# Shaping a nanobody against a RelE/ParE family toxin

The target is a type II toxin-antitoxin system toxin of the RelE/ParE family, from Nocardioidaceae. The site lies on its helices and the neighbouring strands and loops.

Target sequence: MSVDLTEAVDYYRSIDADLPMRFADSYAQAVQQVWAHPTAIAEYLPGWRRVLLRTFPYLLVYAVDDEQIHVVGLFHTRRNPEFIKQTVGSRGDR

Starting nanobody: QVQLQESGGGLVQPGGSLRLSCAASGTSFSVNYMGWYRQAPGKERELVASILGPDYKIYAESVEGRFTISRDNVKNTLYLQMNSLKPEDTAMYYCRDLVRDSWGQGTQVTVSS

Folding the sequences together gives this model.
């Protein structure tokens, strides 16, 4: 997960010095949405859910286990869907 | 709900250091999603540093290398270590629980010679 954040933040830093903090804020808003209603969004894959960041083309992938939310990955919306599926599956088995 | 109380602000000379604390109390909260914000007079509140999950921290460009965010899960306390302080760091500093969108009342930091 921290690798996904680092890569996205570094990309936006290369574009504009102000974008990293705006990206972080958009990510925090997505986390807030998920914690407010953990099961409101239908499962994207068995056991996994996803939410789009508000102002950036990234998907936050997470799971809900009882009262805990597990953030698994952060992917650009244009990333190959099969890569996302394989990556999420690999991280979830661990 | 969660209540947040900041402390550790004060008057310090340029080049000095302060350590801010944010004690959390109330119902359960996530120490993995907390942040420090600041607001100078006449300016909008801005994110200074944030913890975004168990192993990721991000800093505003203006404070990177000088400020360190950390937490103590036993005491339910968030910290901001501020070194090499500059007059531009003068502001009211706020702790925020990003999950519950809760704010503390703030602690004033003033950097002046």
């Amino acid at each position: 997960m921290s690798v996904d954040l680092t890569e996205a933040v570094d990309y936006y830093r290369s574009i504009d010095a102000d974008l990293p903090m705006r990206f972080a804020d958009s990510y925090a808003q997505a986390v807030q949405q998920v914690w407010a209603h953990p099961t409101a969004i239908a499962e994207y894959l068995p056991g996994w859910r996803r939410v789009l960041l508000r102002t950036f083309p990234y998907l936050l992938v997470y799971a809900v286990d009882d009262e805990q939310i597990h953030v698994v990955g952060l992917f650009h919306t244009r990333r190959n869907p099969e890569f996302i599926k394989q990556t999420v599956g690999s991280r979830g088995d661990r | 709900q969660v209540q947040l109380q900041e402390s550790g602000g004060g008057l310090v000379q340029p080049g000095g250091s302060l350590r801010l604390s944010c004690a959390a109390s109330g119902t359960s909260f996530s120490v993995n999603y907390m942040g420090w914000y600041r607001q100078a007079p006449g300016k909008e509140r801005e994110l200074v540093a944030s913890i975004l999950g168990p192993d990721y921290k991000i800093y505003a460009e203006s404070v990177e290398g000088r400020f360190t965010i950390s937490r103590d899960n036993v005491k339910n306390t968030l910290y901001l270590q501020m070194n090499s302080l500059k007059p531009e760091d003068t502001a009211m500093y706020y702790c925020r629980d990003l999950v519950r969108d809760s704010w503390g009342q703030g602690t004033q930091v003033t950097v002046s010679s």

Numbering runs sequentially along each chain rather than by an antibody scheme, and changes are always in the binder. All structures and outcomes here are computed, and none has been measured.

## CDR2 and the target's helices

Step 1 makes P54D, I58V and L98W. P54 has no steady contact, I58 touches target V9, P20, M21 and A24, and L98 touches target A28. Predicted affinity is higher, and this becomes the current lead. V58 keeps all but V9, which binder Y56 picks up. W98 stays on A28, D54 remains free, and binder Y37 gains a hydrogen bond to target D25. No single change can take the credit.

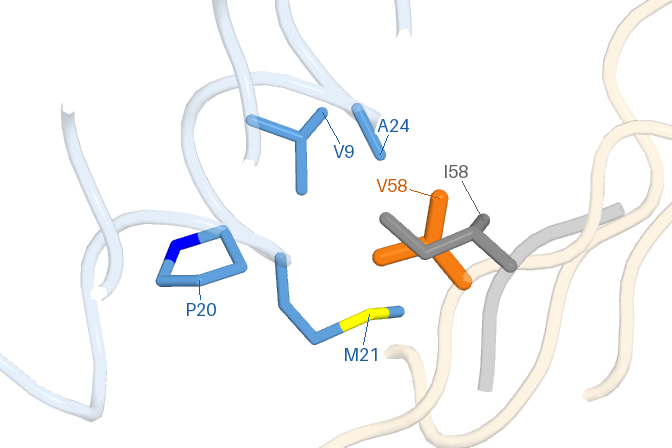
I58V beside target V9, P20, M21 and A24, with the old side chain gray, the new one orange and the target blue. These views use one predicted model apiece and draw its polar contacts as dashes; the discussion ignores those that don't recur across predictions.

Step 2 tries Y33S, V58A and D101I. Y33 rests on target Y27 and V31, V58 on P20, M21 and A24, and D101 hydrogen-bonds to target Q32. The trio is predicted to diminish binding sharply, leaving no reliable pose. Shrinking two packing side chains while removing a polar contact probably costs too much.

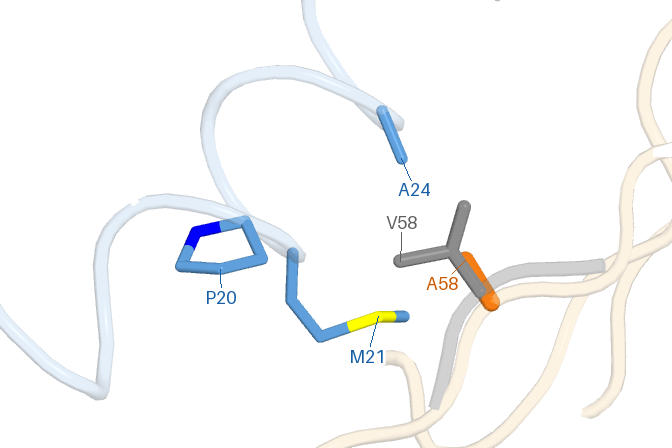
V58A, overlaid on the earlier pose, with target P20, M21 and A24.

Step 3 combines Y33F, G53Y and V99N. Y33 lies on target Y27 and V31, G53 has no steady partner, and V99 touches target W35. By the model, this variant is far less likely to bind. It has no dependable placement, so the cause is unclear.

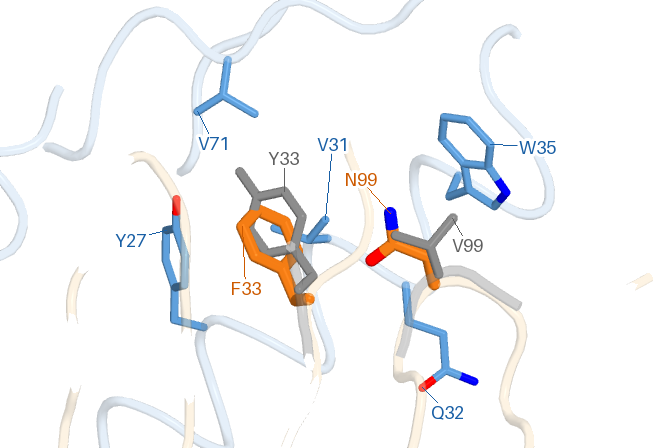
Y33F and V99N near target Y27, V31 and W35.

Step 4 brings Y56T, V58M and V99R. Y56 covers target L5, T6 and V9, V58 meets P20, M21 and A24, and V99 meets W35. Predicted affinity is much lower, and the model cannot settle on a complex. The longer methionine or the charged arginine may fit poorly against these nonpolar surfaces.

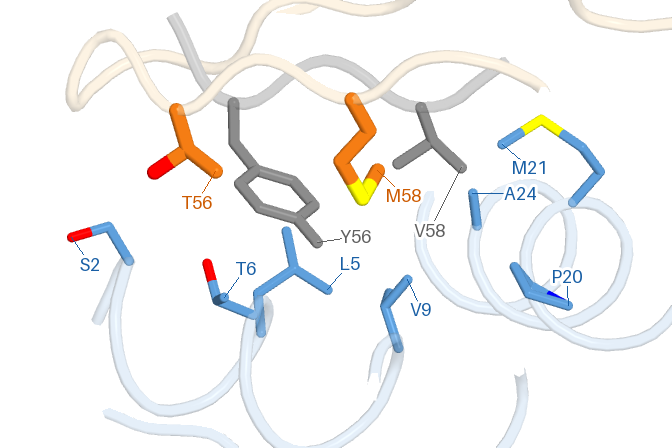
V58M and Y56T with target L5, T6, V9, P20, M21 and A24.

Step 5 pairs G53Y, at a position without steady contacts, with Y56T, replacing the ring on target L5, T6 and V9. This is predicted to boost binding and becomes the current lead. The pose shifts. Y53 packs against target L5, Y27 and V71 through L74, with hydrogen bonds to R91 and, through a backbone contact, Y27. T56 keeps only L5, and the bond to target D25 goes. The new ring probably helps by bridging helices and strand. Both changes appeared in losing variants, so context matters.

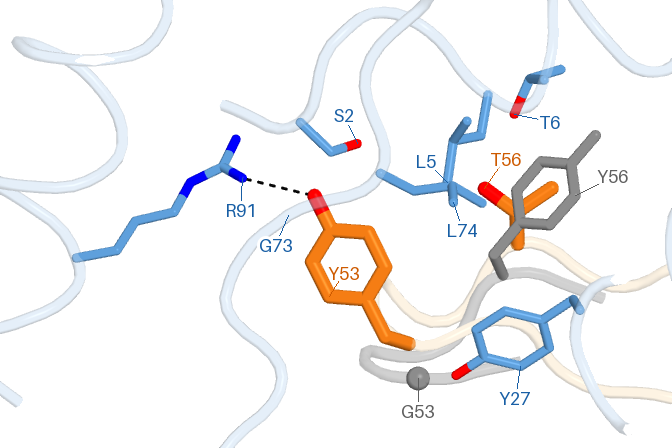
G53Y and Y56T by target L5, Y27, G73, L74 and R91, with the old binder overlaid on the new pose.

Step 6 introduces D54S, T56L and V99M. D54 and T56 both touch target L5, while V99 touches target W35. The set is predicted to be strongly deleterious, and no trustworthy pose emerges. Branched leucine might crowd the loop, though the changes cannot be separated.

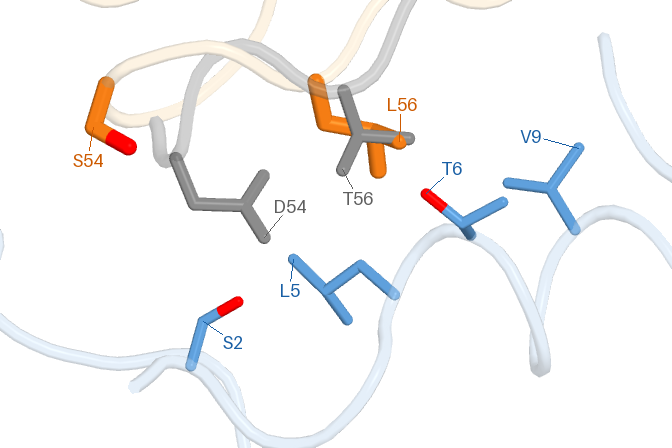
T56L and D54S, overlaid on the earlier pose, near target L5, T6 and V9.

## CDR1 and the middle of the site

Step 7 makes F29L and S50Y. F29 has no steady contact, and S50 only grazes target A24. Predicted affinity is far lower. Y50 reaches A24 and A28, but binder Y33 loses target V71, L52 loses F23, and Y53 loses its bond with Y27. The added bulk may push neighbours out of place.

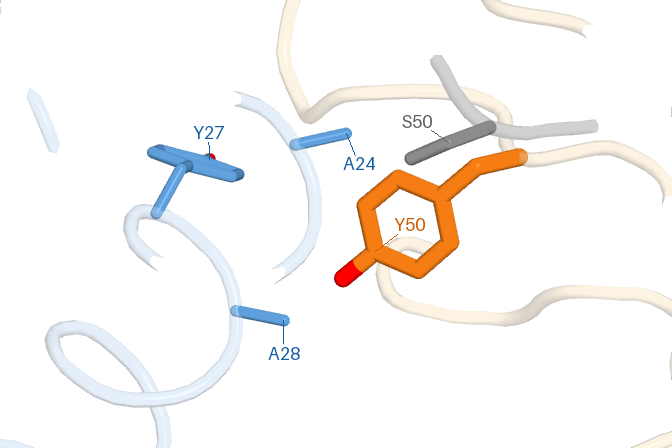
S50Y against target A24, Y27 and A28.

Step 8 tests Y53L and V99T. Y53 spans target L5, Y27 and the V71 to L74 stretch, and V99 touches target W35. The pair is predicted to diminish binding. T99 keeps W35, while L53 lies on Y27, V31, W35 and V71. Leucine's shorter reach along the strand and its lack of a hydroxyl are plausible reasons.

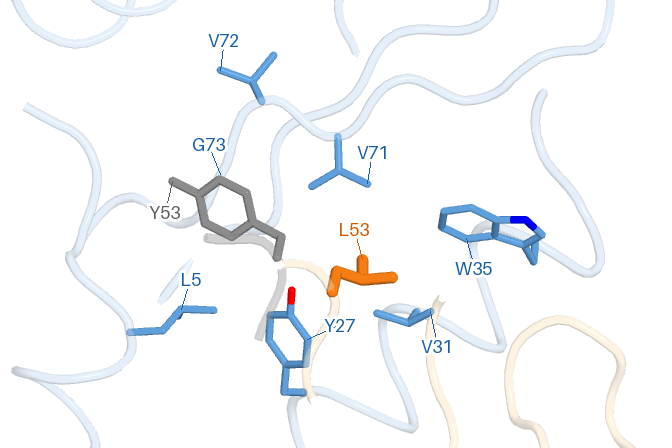
Y53L among target L5, Y27, V31, W35 and V71.

Step 9 changes three residues with no steady target contact: F29L, M34V and R100T. The variant is much less likely to bind, by the model. The replacements make no contacts either, but binder L52 loses target F23 and Y53 trades some of its contacts. The effect may be indirect, since F29 and M34 typically support a nanobody's CDR1 from within.

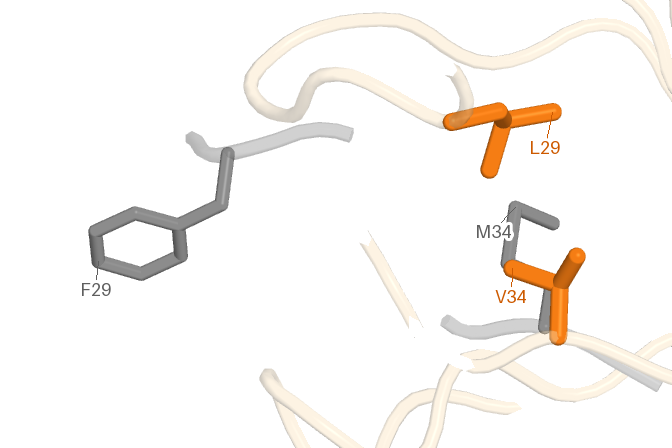
F29L and M34V, with the old binder overlaid on the new pose and no target residue close enough to draw.

Step 10 applies Y33F, L52F and V99N. Y33 touches target V31, W35 and V71, L52 touches L5, F23 and Y27, and V99 touches W35. The combination is predicted to be beneficial and becomes the current lead. F33 sits on Y27 and A28, and F52 adds A24 to leucine's contacts. N99 hydrogen-bonds to the backbone of target I69, including a backbone-to-backbone bond. Binder T56 now bonds to target T6, and Y53 to the backbone of L74. Fuller packing and new polar anchors probably share the gain.

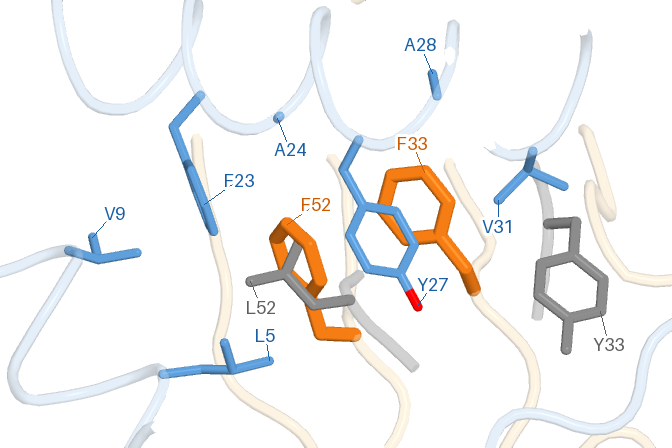
L52F and Y33F with target L5, F23, A24, Y27 and A28.

## The CDR2 tip and the CDR3 edge

Step 11 makes F52L, Y53A and N99V. F52 contacts target L5, F23, A24 and Y27, Y53 bridges L5 and Y27 to the strand, and N99 bonds to target I69. Predicted affinity is drastically lower, with no credible pose. L52 and V99 served in earlier leads, which casts suspicion on losing the ring at 53.

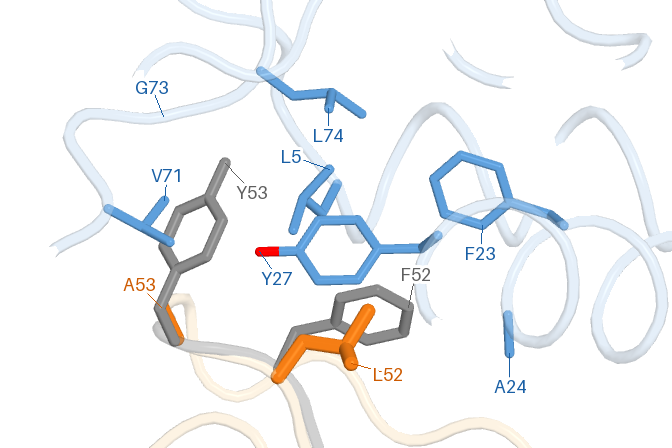
F52L and Y53A, overlaid on the earlier pose, with target L5, F23, Y27, V71 and L74.

Step 12 tries F52K, T56V and R100K. F52 occupies the patch around target F23, T56 hydrogen-bonds to T6, and R100 packs against and bonds to target Q68. These are predicted to diminish binding severely, and the model finds no convincing placement. Burying lysine's charge is probably costly, and valine lacks threonine's hydroxyl.

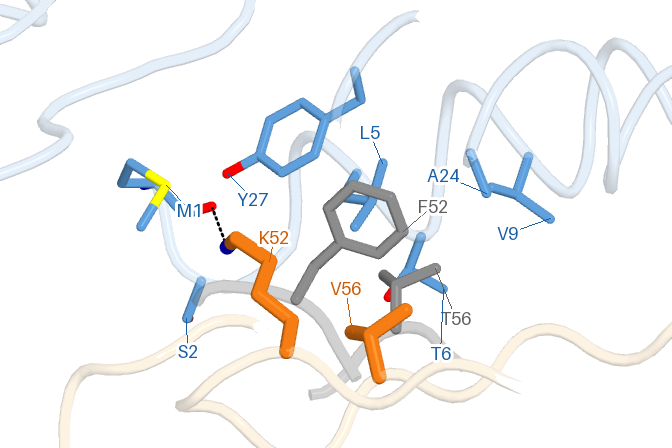
F52K and T56V near target L5, T6, A24 and Y27.

Step 13 uses F52D and R100Y, replacing the ring on target L5, F23, A24 and Y27 and the partner of target Q68. The result is far less likely to bind, by the model, and its pose is uncertain. A negative charge seems no better suited to that greasy patch than a positive one.

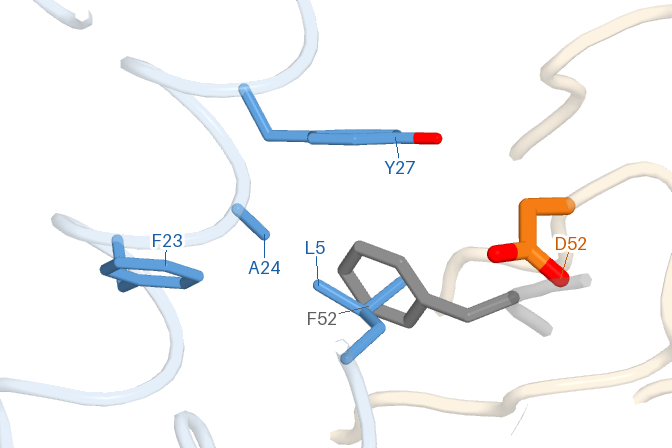
F52D facing target L5, F23, A24 and Y27.

Step 14 combines S50I, F52N and Y59N. S50 and Y59 just brush target A24 and M21 respectively, while F52 fills the patch around F23. Predicted affinity falls steeply. I50 packs on A24 and N59 still brushes M21, but N52 retains only L5, and binder Y53 loses L5, Y27 and V71. A small polar residue at 52 probably leaves the central packing unsupported.

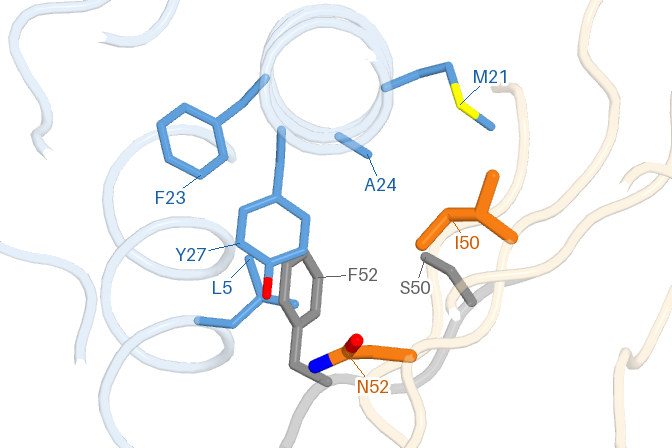
F52N and S50I with target L5, M21, F23, A24 and Y27.

Step 15 makes V31I, Y53F and R100T. Binder V31 has no steady contact, Y53 bonds to the backbone of target L74, and R100 holds target Q68. The set is predicted to be highly deleterious. I31 stays free, and F53 keeps the packing but loses the bond. T100 leaves Q68, binder N99 releases target I69, and binder E61 comes near the like-charged target D18. The lost hydrogen bonds are a likely cause.

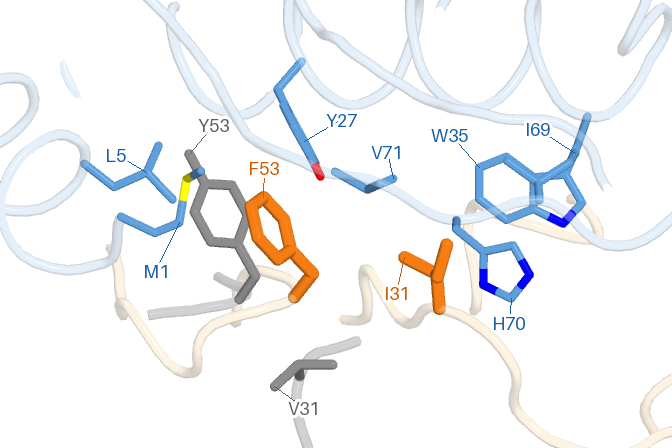
Y53F and V31I near target L5, Y27 and V71.

Step 16 pairs F33L, on target Y27 and A28, with R100F, at the contact with target Q68. Predicted affinity is considerably lower. L33 keeps both partners, whereas F100 merely skims target W35 and binder N99 loses its backbone-to-backbone bond with I69. This suggests that arginine helps hold CDR3 in place.

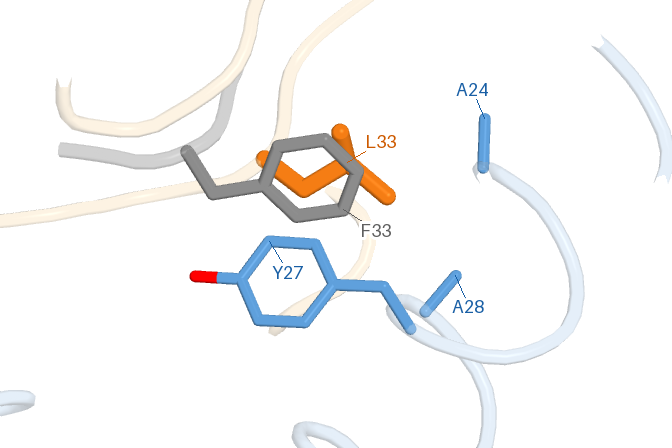
F33L against target A24, Y27 and A28.

Step 17 introduces D54L, K57I and R100M. D54 touches target L5, K57 grazes V9 and R13, and R100 bonds to Q68. They are predicted to diminish binding greatly, with no reliable complex. Replacing three charged residues with nonpolar ones may upset both loops, and methionine cannot reproduce arginine's bond.

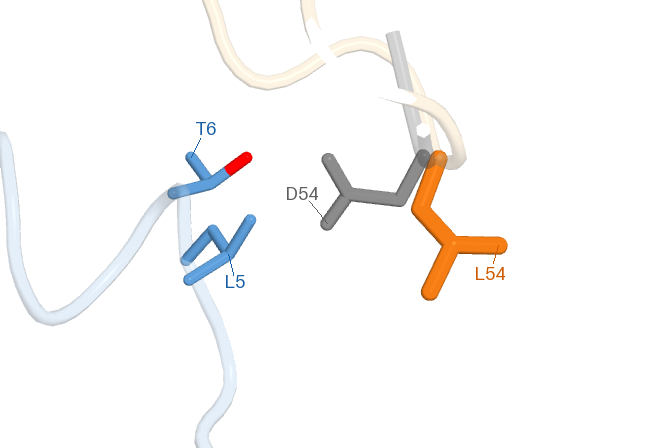
D54L, overlaid on the earlier pose, beside target L5 and T6.

## What this target wants

The best design overall comes from step 10 and carries Y33F, L52F, G53Y, P54D, Y56T, I58V, L98W and V99N. Its interface is confidently modelled, and its predicted affinity is far higher than at the start.

Final nanobody: QVQLQESGGGLVQPGGSLRLSCAASGTSFSVNFMGWYRQAPGKERELVASIFYDDTKVYAESVEGRFTISRDNVKNTLYLQMNSLKPEDTAMYYCRDWNRDSWGQGTQVTVSS

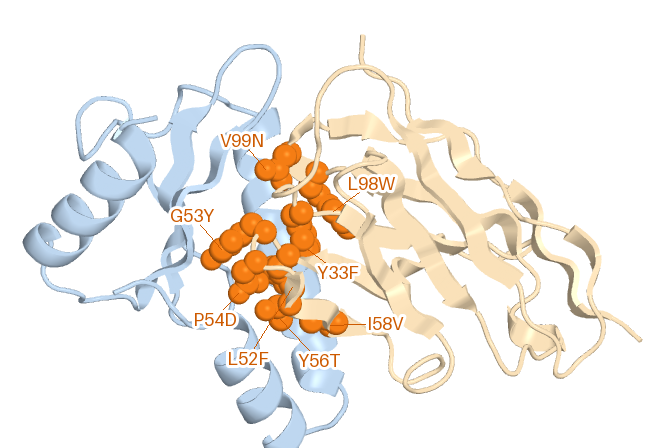
The final complex, with the target pale blue, the binder pale orange and the changed side chains as orange spheres.

The predictions favor an aromatic centre: F52 on target L5, F23, A24 and Y27, F33 on Y27 and A28, and Y53 reaching the strand and bonding to L74. Around it, they favor a compact nonpolar V58 on the target's P20 and M21 patch, W98 along A28, V31 and Q32, and polar anchors from T56 to target T6, N99 to I69 and R100 to Q68.

They disfavor charged or small polar residues at 52, replacing the tyrosine at 53 or the arginine at 100, adding bulk at 50, and disturbing the residues that support CDR1. Because every step combines changes, these preferences are inferences that depend on the neighbouring residues.